Tuning a nanobody against ferrous iron transport protein B

The target is ferrous iron transport protein B from Bacillota, part of a bacterial iron uptake system, and this sequence may cover just one domain.

Target sequence: MTINIALAGNPNSGKSTLFNALTGANQYVGNWPGVTVEKKTGRYKNDKDVFFTDLPGIYSLSPYTLEEVVSRDFLLNEHPDVIIDVVDASNVERNLYLATQLIEIGIPLILALNMIDVVEKNGDTIDTKKN

Starting nanobody (VHH, 125 residues): QVQLQESGGGLVQPGGSLRLSCAASGLTTVLLIMGWFRQAPGKEREFVAMISMSSGRTDYADSVKGRFTISRDNGKNTVYLQMDSLKPEDTAVYYCAARELRIVNGEIRVTPISWGQGTQVTVSS

Modelled complex:
């Protein structure tokens, strides 16, 4: 039973740091289908049946940049089991635009603020932990 | 922890049908997948079917393909197993199973399988 998790977030949100922490050395790098944009996938270091896709850093799901197009197409066509939206606490307001568009996809959404808080969006609950 | 409650088991003749239900409750996290396993006496618990709670993606054991159908109730944390063309070999305790995404000490964790209590399915003349 394979579980597929997408990591989303703005550029420089700490998303790549989280991806590396979750996958360790179990990473695969290629290109998104039909384009030369780097695609990173990795196996969860603690479970062989769990996989992460590290989406390109984006500010929206609008189809203006190639990164936005491949990210949007992946979410709509591959339909991962959950999206983790990685948020730098210093840029929460900018990420809210992306978060609202991610919610519209209909895939469960978790906000990971500074990697210390995660909130299930389907219950309309956001919990942050400052330190 | 998620709590799983199965129902719908019973005695049925070969070629008959049953519909199992499993309701998940006590959730404080994201429910990723639900499914069914079964265990006959003296045998190991074996995979039967699974469904993604977000995408509806399904998978089946080869022994049940074409006879069993897993489904979910949209907007509820409930899954169903429709079992058609039942055979004596399908006799087992059927366990509901689930996996969650949780936060433990600020870390993201996909949980080990959570199990229900099981419901007996008996296929005999």
């Amino acid at each position: 039973m394979t579980i597929n998790i997408a990591l989303a977030g703005n550029p420089n949100s700490g998303k790549s740091t989280l991806f590396n922490a979750l996958t360790g050395a179990n990473q695969y790098v290629g290109n998104w289908p039909g384009v030369t944009v780097e695609k990173k996938t990795g196996r969860y270091k603690n479970d062989k049946d769990v996989f992460f896709t590290d989406l390109p850093g984006i500010y929206s799901l609008s189809p203006y940049t190639l990164e936005e197009v491949v990210s949007r197409d992946f979410l709509l066509n591959e339909h991962p089991d959950v999206i983790i939206d990685v948020v730098d606490a210093s840029n929460v307001e900018r990420n809210l635009y992306l978060a609202t568009q991610l919610i519209e996809i209909g895939i469960p959404l978790i906000l990971a603020l500074n990697m210390i808080d995660v909130v299930e969006k389907n219950g309309d609950t956001i919990d942050t932990k400052k330190n | 922890q998620v709590q799983l409650q199965e129902s719908g088991g019973g005695l049925v003749q070969p070629g008959g049908s049953l519909r199992l239900s499993c309701a998940a409750s006590g959730l404080t996290t994201v429910l990723l997948i639900m499914g069914w396993f079964r265990q006959a006496p003296g045998k190991e618990r074996e995979f039967v079917a699974m469904i993604s709670m977000s995408s509806g993606r399904t998978d089946y054991a080869d022994s049940v393909k074409g006879r069993f159908t897993i489904s979910r109730d949209n907007g509820k944390n409930t899954v169903y197993l429709q079992m058609d063309s039942l055979k004596p070999e399908d006799t087992a305790v059927y366990y509901c199973a689930a996996r969650e995404l949780r936060i433990v000490n600020g870390e993201i964790r996909v949980t080990p399988i959570s199990w229900g209590q099981g419901t007996q399915v008996t296929v005999s003349s």

The target's site combines hydrophobic strand residues (Ile3, Val50, Val82, Ile84, Ile110), helical Leu18 and Leu22, and loops carrying Met1, Thr2, Tyr44, Asp47, His79, Asp81 and Pro108. Numbering runs sequentially along each chain, not by an antibody scheme. All structures and outcomes here come from computation, not from an assay.

The first design, I103L+R109E in CDR3, scores level with the start. Binder Leu103 keeps the isoleucine's contact with target Val118 and also reaches Asp127, while binder residue 109 only grazes target Tyr44 with either charge. Such light contact may be why the charge reversal passes unnoticed. Neither mutation is kept.

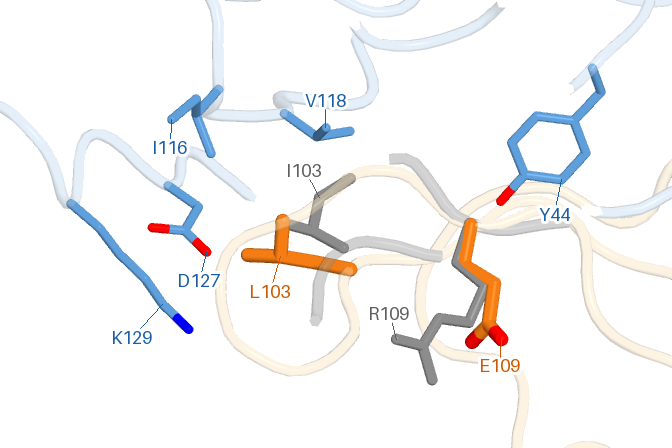
I103L+R109E near target Tyr44, Val118 and Asp127, with old side chains gray, new ones orange and target residues blue. Dashes in these pictures mark polar contacts in a single prediction; the text goes by what most predictions agree on, which may be fewer bonds.

I33V, in CDR1, is predicted to be tolerated, without any gain. The shorter valine still rests on target Met1 and Ile3, so the lost carbon seems dispensable. Binder Arg99 and Ile113 pick up target Met1, while binder Val110 loses target Tyr44. The start remains the best design so far.

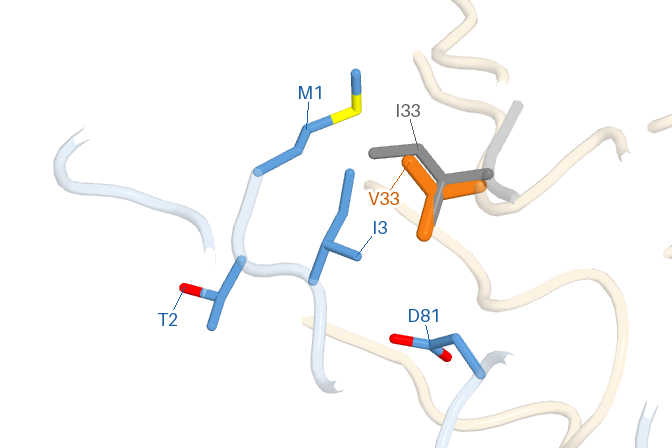
I33V beside target Met1, Thr2, Ile3 and Asp81.

I33V+I103M also ranks alongside the start and is set aside. Binder Val33 behaves as before, but the flexible Met103 gives up target Val118 and finds no steady partner. That contact apparently contributes little.

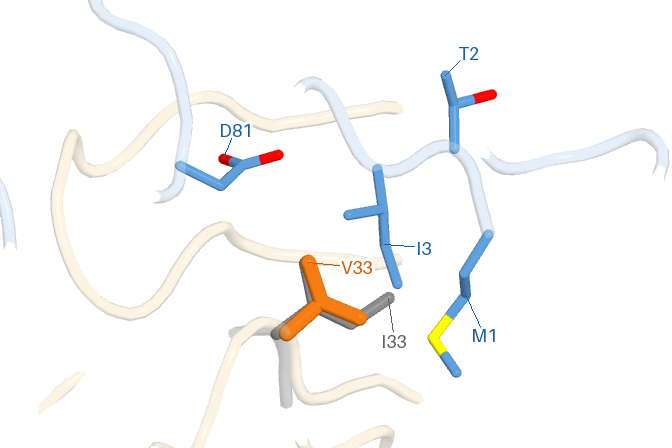
I33V, from the I33V+I103M design, with target Met1, Ile3 and Asp81.

With S55P in CDR2, the prediction hardly moves. The binder's serine lay against target His79, whereas proline meets target Gly106, and neighboring binder Ser54 loses target Pro108. The loop seems able to accept a small, rigid residue here, but the serine stays.

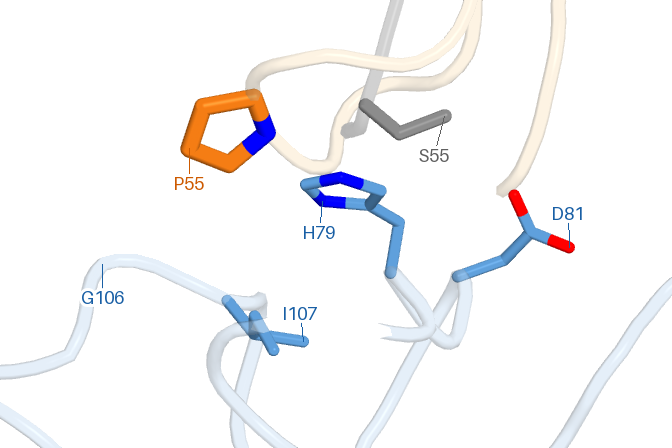
S55P among target His79, Asp81, Gly106 and Ile107.

R57K, also in CDR2, comes out even and is not adopted. Binder Arg57 makes a salt bridge with target Asp81 and a hydrogen bond to the backbone of target Thr2. Lysine makes neither and merely brushes target Met1, which suggests that these attractive-looking polar contacts are worth little overall.

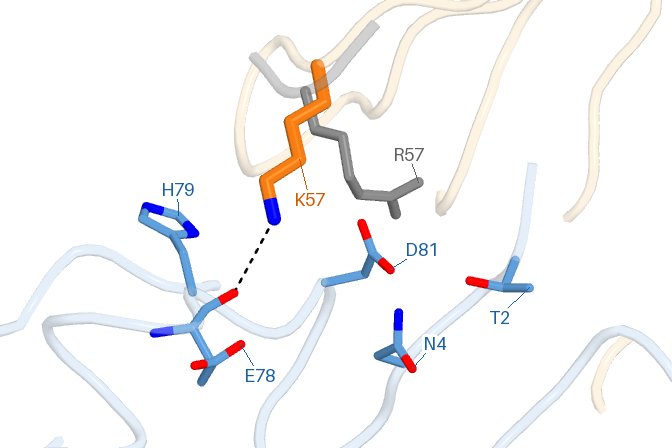
R57K with target Thr2, His79 and Asp81.

I108F, in CDR3, scores below the start. Binder Ile108 packs against target Ile84 and Val118. Phenylalanine keeps Ile84 and trades Val118 for Leu22 and Phe52, while binder Val110 comes off target Tyr44. The patch is hydrophobic, but a rigid ring may fit it less well than a branched chain, so isoleucine stays.

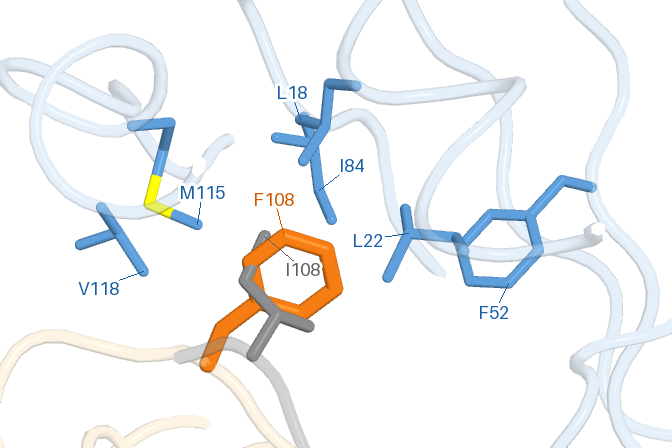
I108F among target Leu22, Phe52, Ile84 and Val118.

L32T+I33V+S54P+R99A, spanning all three CDRs, is predicted to be severely damaging and is dropped. No reliable binding pose emerges, so only the old contacts can be read. Binder Leu32 covered target Ile3, Asp81 and Val82, Ser54 hydrogen-bonded to the backbone of target Pro80, and Arg99 lay on target Ile3 and paired with Asp47. Since I33V alone is tolerated, suspicion falls on the other three, individually or together.

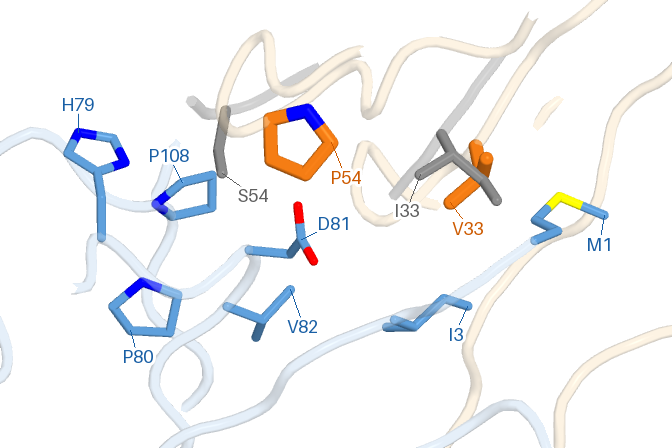
S54P and I33V with target Met1, Ile3, Pro80, Asp81 and Pro108.

I51N+S52Y, in CDR2, comes out ahead in the prediction and becomes the best design so far. Binder residue 51 has no steady target contact in either form. At 52, serine's hydrogen bond to target Asp81 gives way to one from tyrosine to the backbone of target Thr2, and binder Arg57 loses both its polar contacts. The longer tyrosine may be taking over from the arginine, but the two mutations are not separated here.

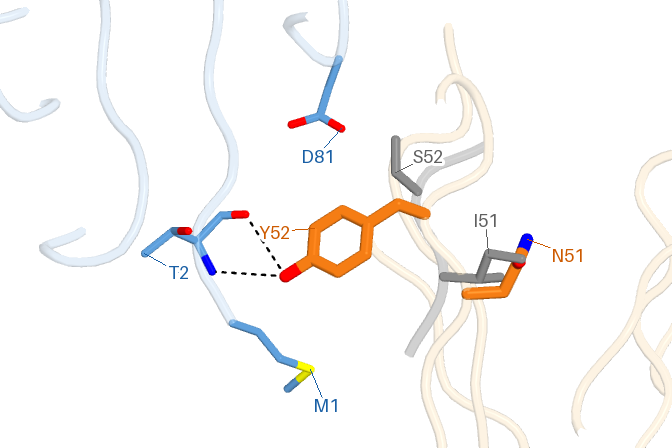
I51N+S52Y near target Met1, Thr2 and Asp81.

V30A+G106H+E107D+I108K ranks far worse than that design, and the pose shifts. In CDR1, binder Ala30 loses the valine's hold on target Pro108 and Ile110. In CDR3, Lys108 leaves target Ile84 for Ile110, Lys130 and the Leu109 backbone, Asp107 gains a salt bridge with target Lys121, and His106 skims target Thr128. The new polar contacts probably cannot replace the lost hydrophobic packing, though no single mutation can be blamed. All four are discarded.

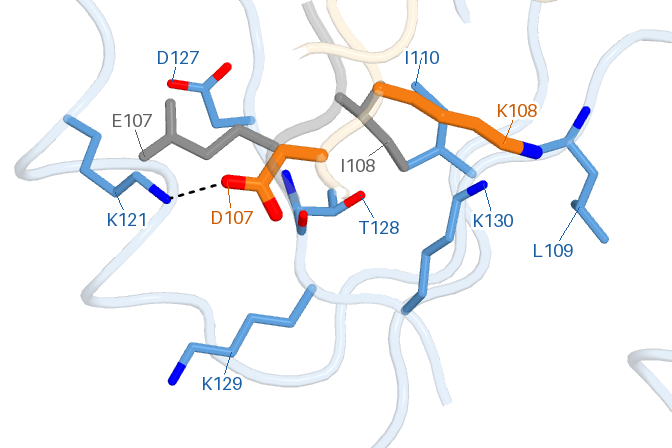
I108K and E107D with target Leu109, Ile110, Lys121 and Lys130, the old binder laid onto the new pose.

V30A+Y52S+R57K+R109E comes out behind in the prediction and is not kept. Binder Ala30 again loses target Pro108 and scarcely reaches Ile110, while Ser52 returns from target Thr2 to Asp81. R57K and R109E were tolerated earlier and involve only faint contacts here, so the smaller side chains at 30 and 52 are the likelier causes.

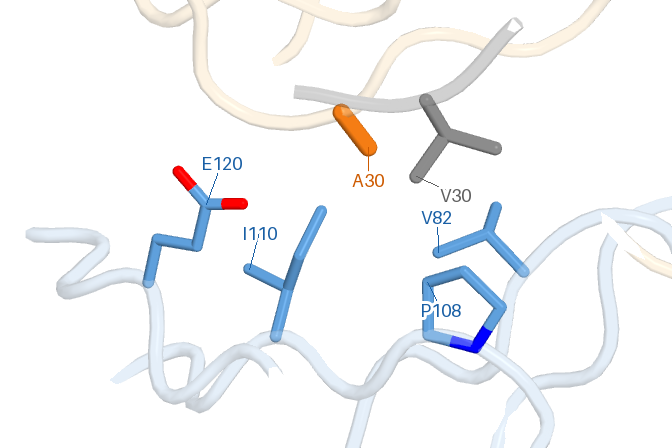
V30A facing target Val82, Pro108 and Ile110.

T29L, in CDR1, scores about the same as the best design so far. Leucine keeps the threonine's contact with target Ile110 and extends to Val118. The chemistry suits these nonpolar partners, yet the extra contact brings no clear benefit, and threonine stays for now.

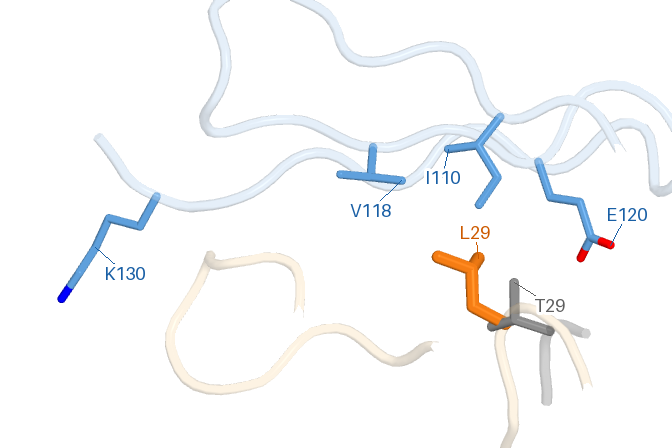
T29L beside target Ile110 and Val118.

S55Y+R57L, in CDR2, scores far below the best design so far and is discarded. Binder Tyr55 keeps target His79, adds Ile107 and hydrogen-bonds to the Leu75 backbone, while Leu57 has no steady partner. Meanwhile binder Tyr52 loses its bond to target Thr2. The bulky ring may push the loop out of position, although the leucine could also contribute.

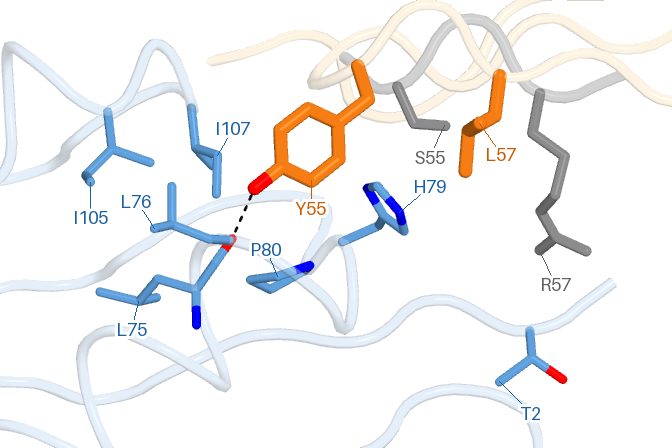
S55Y+R57L with target Thr2, Leu75, His79 and Ile107.

For S55D+G106L, the predicted effect is strongly damaging, so neither is kept. Binder Asp55 still lies against target His79, CDR3 residue 106 makes no steady contact before or after, and binder Arg57 even regains its salt bridge with target Asp81. The contacts do not explain the drop. Aspartate may be unwelcome near the acidic Asp81, or CDR3 may need glycine's backbone freedom.

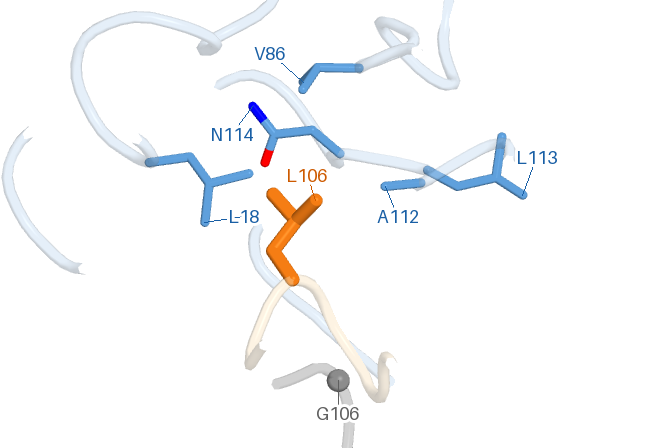
G106L with target Leu18, Val86 and Leu113, the old binder laid onto the new pose.

I113Y, in CDR3, is predicted to be advantageous and is carried forward with I51N+S52Y. The isoleucine had no steady target contact, and tyrosine only just reaches target Met1. Nearby, binder Ile33 regains target Ile3, and framework Phe47 replaces Phe37 against target Met1. The benefit belongs to this one mutation but may be indirect, with the ring helping to arrange the binder around the target's N-terminus.

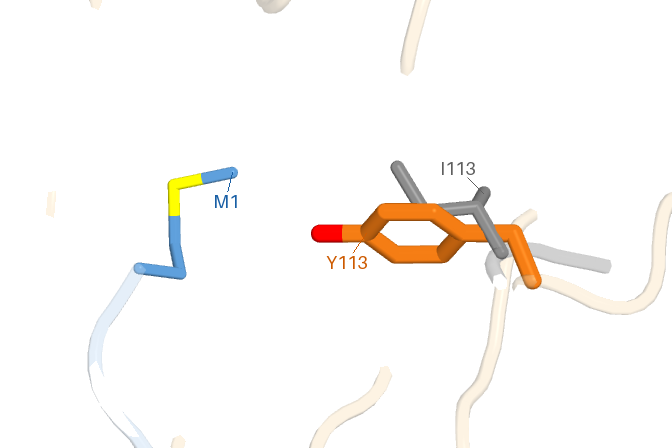
I113Y next to target Met1.

V30L+Y52S ranks level with this new best design and is not adopted. Binder Leu30 keeps target Val82 and Pro108 but lets go of Ile110. Ser52 switches back from target Thr2 to Asp81, and binder Arg57 recovers its salt bridge there. Either CDR2 has two comparable arrangements, or the leucine offsets the loss of the tyrosine.

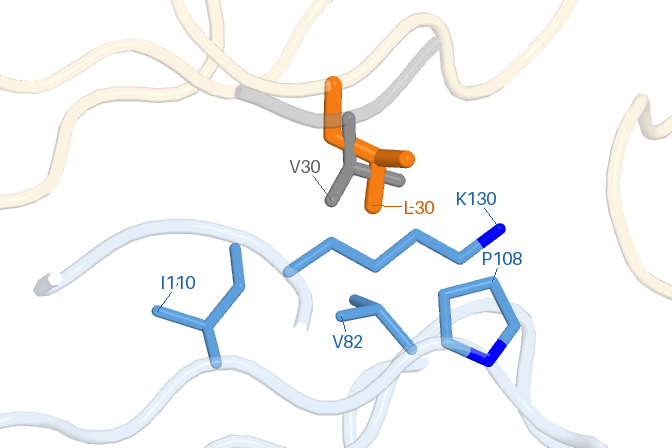
V30L with target Val82, Pro108 and Ile110.

T29L+V30L+R109Y+T111S scores above the best design so far, and all four are kept. In CDR1, binder Leu29 holds target Ile110 while Leu30 covers Val82 and Pro108. In CDR3, Tyr109 lightly touches target Tyr44 and Asn46, and residue 111 still has no steady contact. The paired leucines may share the hydrophobic patch well, but the contacts change little and no mutation can be singled out.

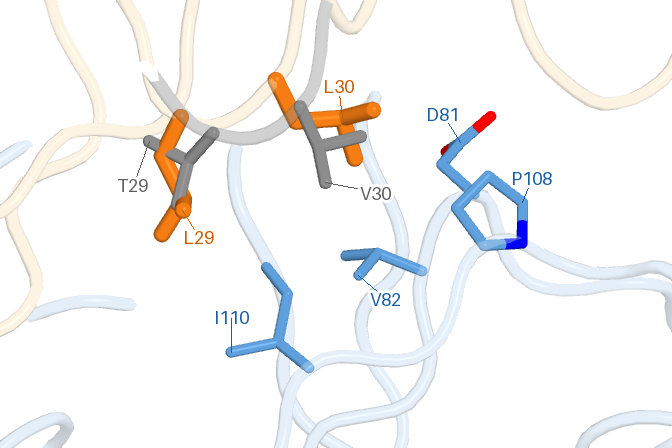
T29L and V30L against target Val82, Pro108 and Ile110.

That design, T29L+V30L+I51N+S52Y+R109Y+T111S+I113Y relative to the start, is the overall best. It ranks far better than the starting nanobody, with a confidently predicted interface.

Final sequence: QVQLQESGGGLVQPGGSLRLSCAASGLTLLLLIMGWFRQAPGKEREFVAMNYMSSGRTDYADSVKGRFTISRDNGKNTVYLQMDSLKPEDTAVYYCAARELRIVNGEIYVSPYSWGQGTQVTVSS

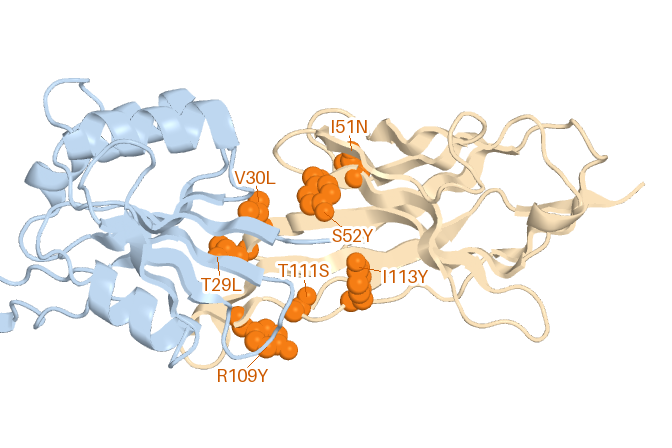
The whole final complex, target pale blue and binder pale orange, with side chains that differ from the start as orange spheres.

For this target, the predictions favor aliphatic side chains over its hydrophobic strands. Binder positions 29, 30, 32, 33 and 101 cover target Ile3, Val82, Pro108 and Ile110, with leucine or valine suiting 30 and isoleucine or valine suiting 33. Binder Ile108 fits against target Leu22 and Ile84, and binder Val110 against target Tyr44 and Val50. Around target Met1 and Thr2, the favored design has binder Phe47, Met50 and tyrosines at 52 and 113, with the clearest evidence for 113. It also retains binder Arg99 opposite target Asp47 and small residues at 54 and 55, though 54 and 99 are never tested alone.

The predictions disfavor phenylalanine at binder position 108. Lysine there, alanine at 30, tyrosine or aspartate at 55, replacements for Gly106, and the combined loss of Leu32, Ser54 and Arg99 also look risky, but appear only alongside other mutations. Binder positions 103 and 109 seem permissive, and the Arg57 salt bridge is expendable. Overall, well-fitted hydrophobic packing appears to count for more than additional polar contacts.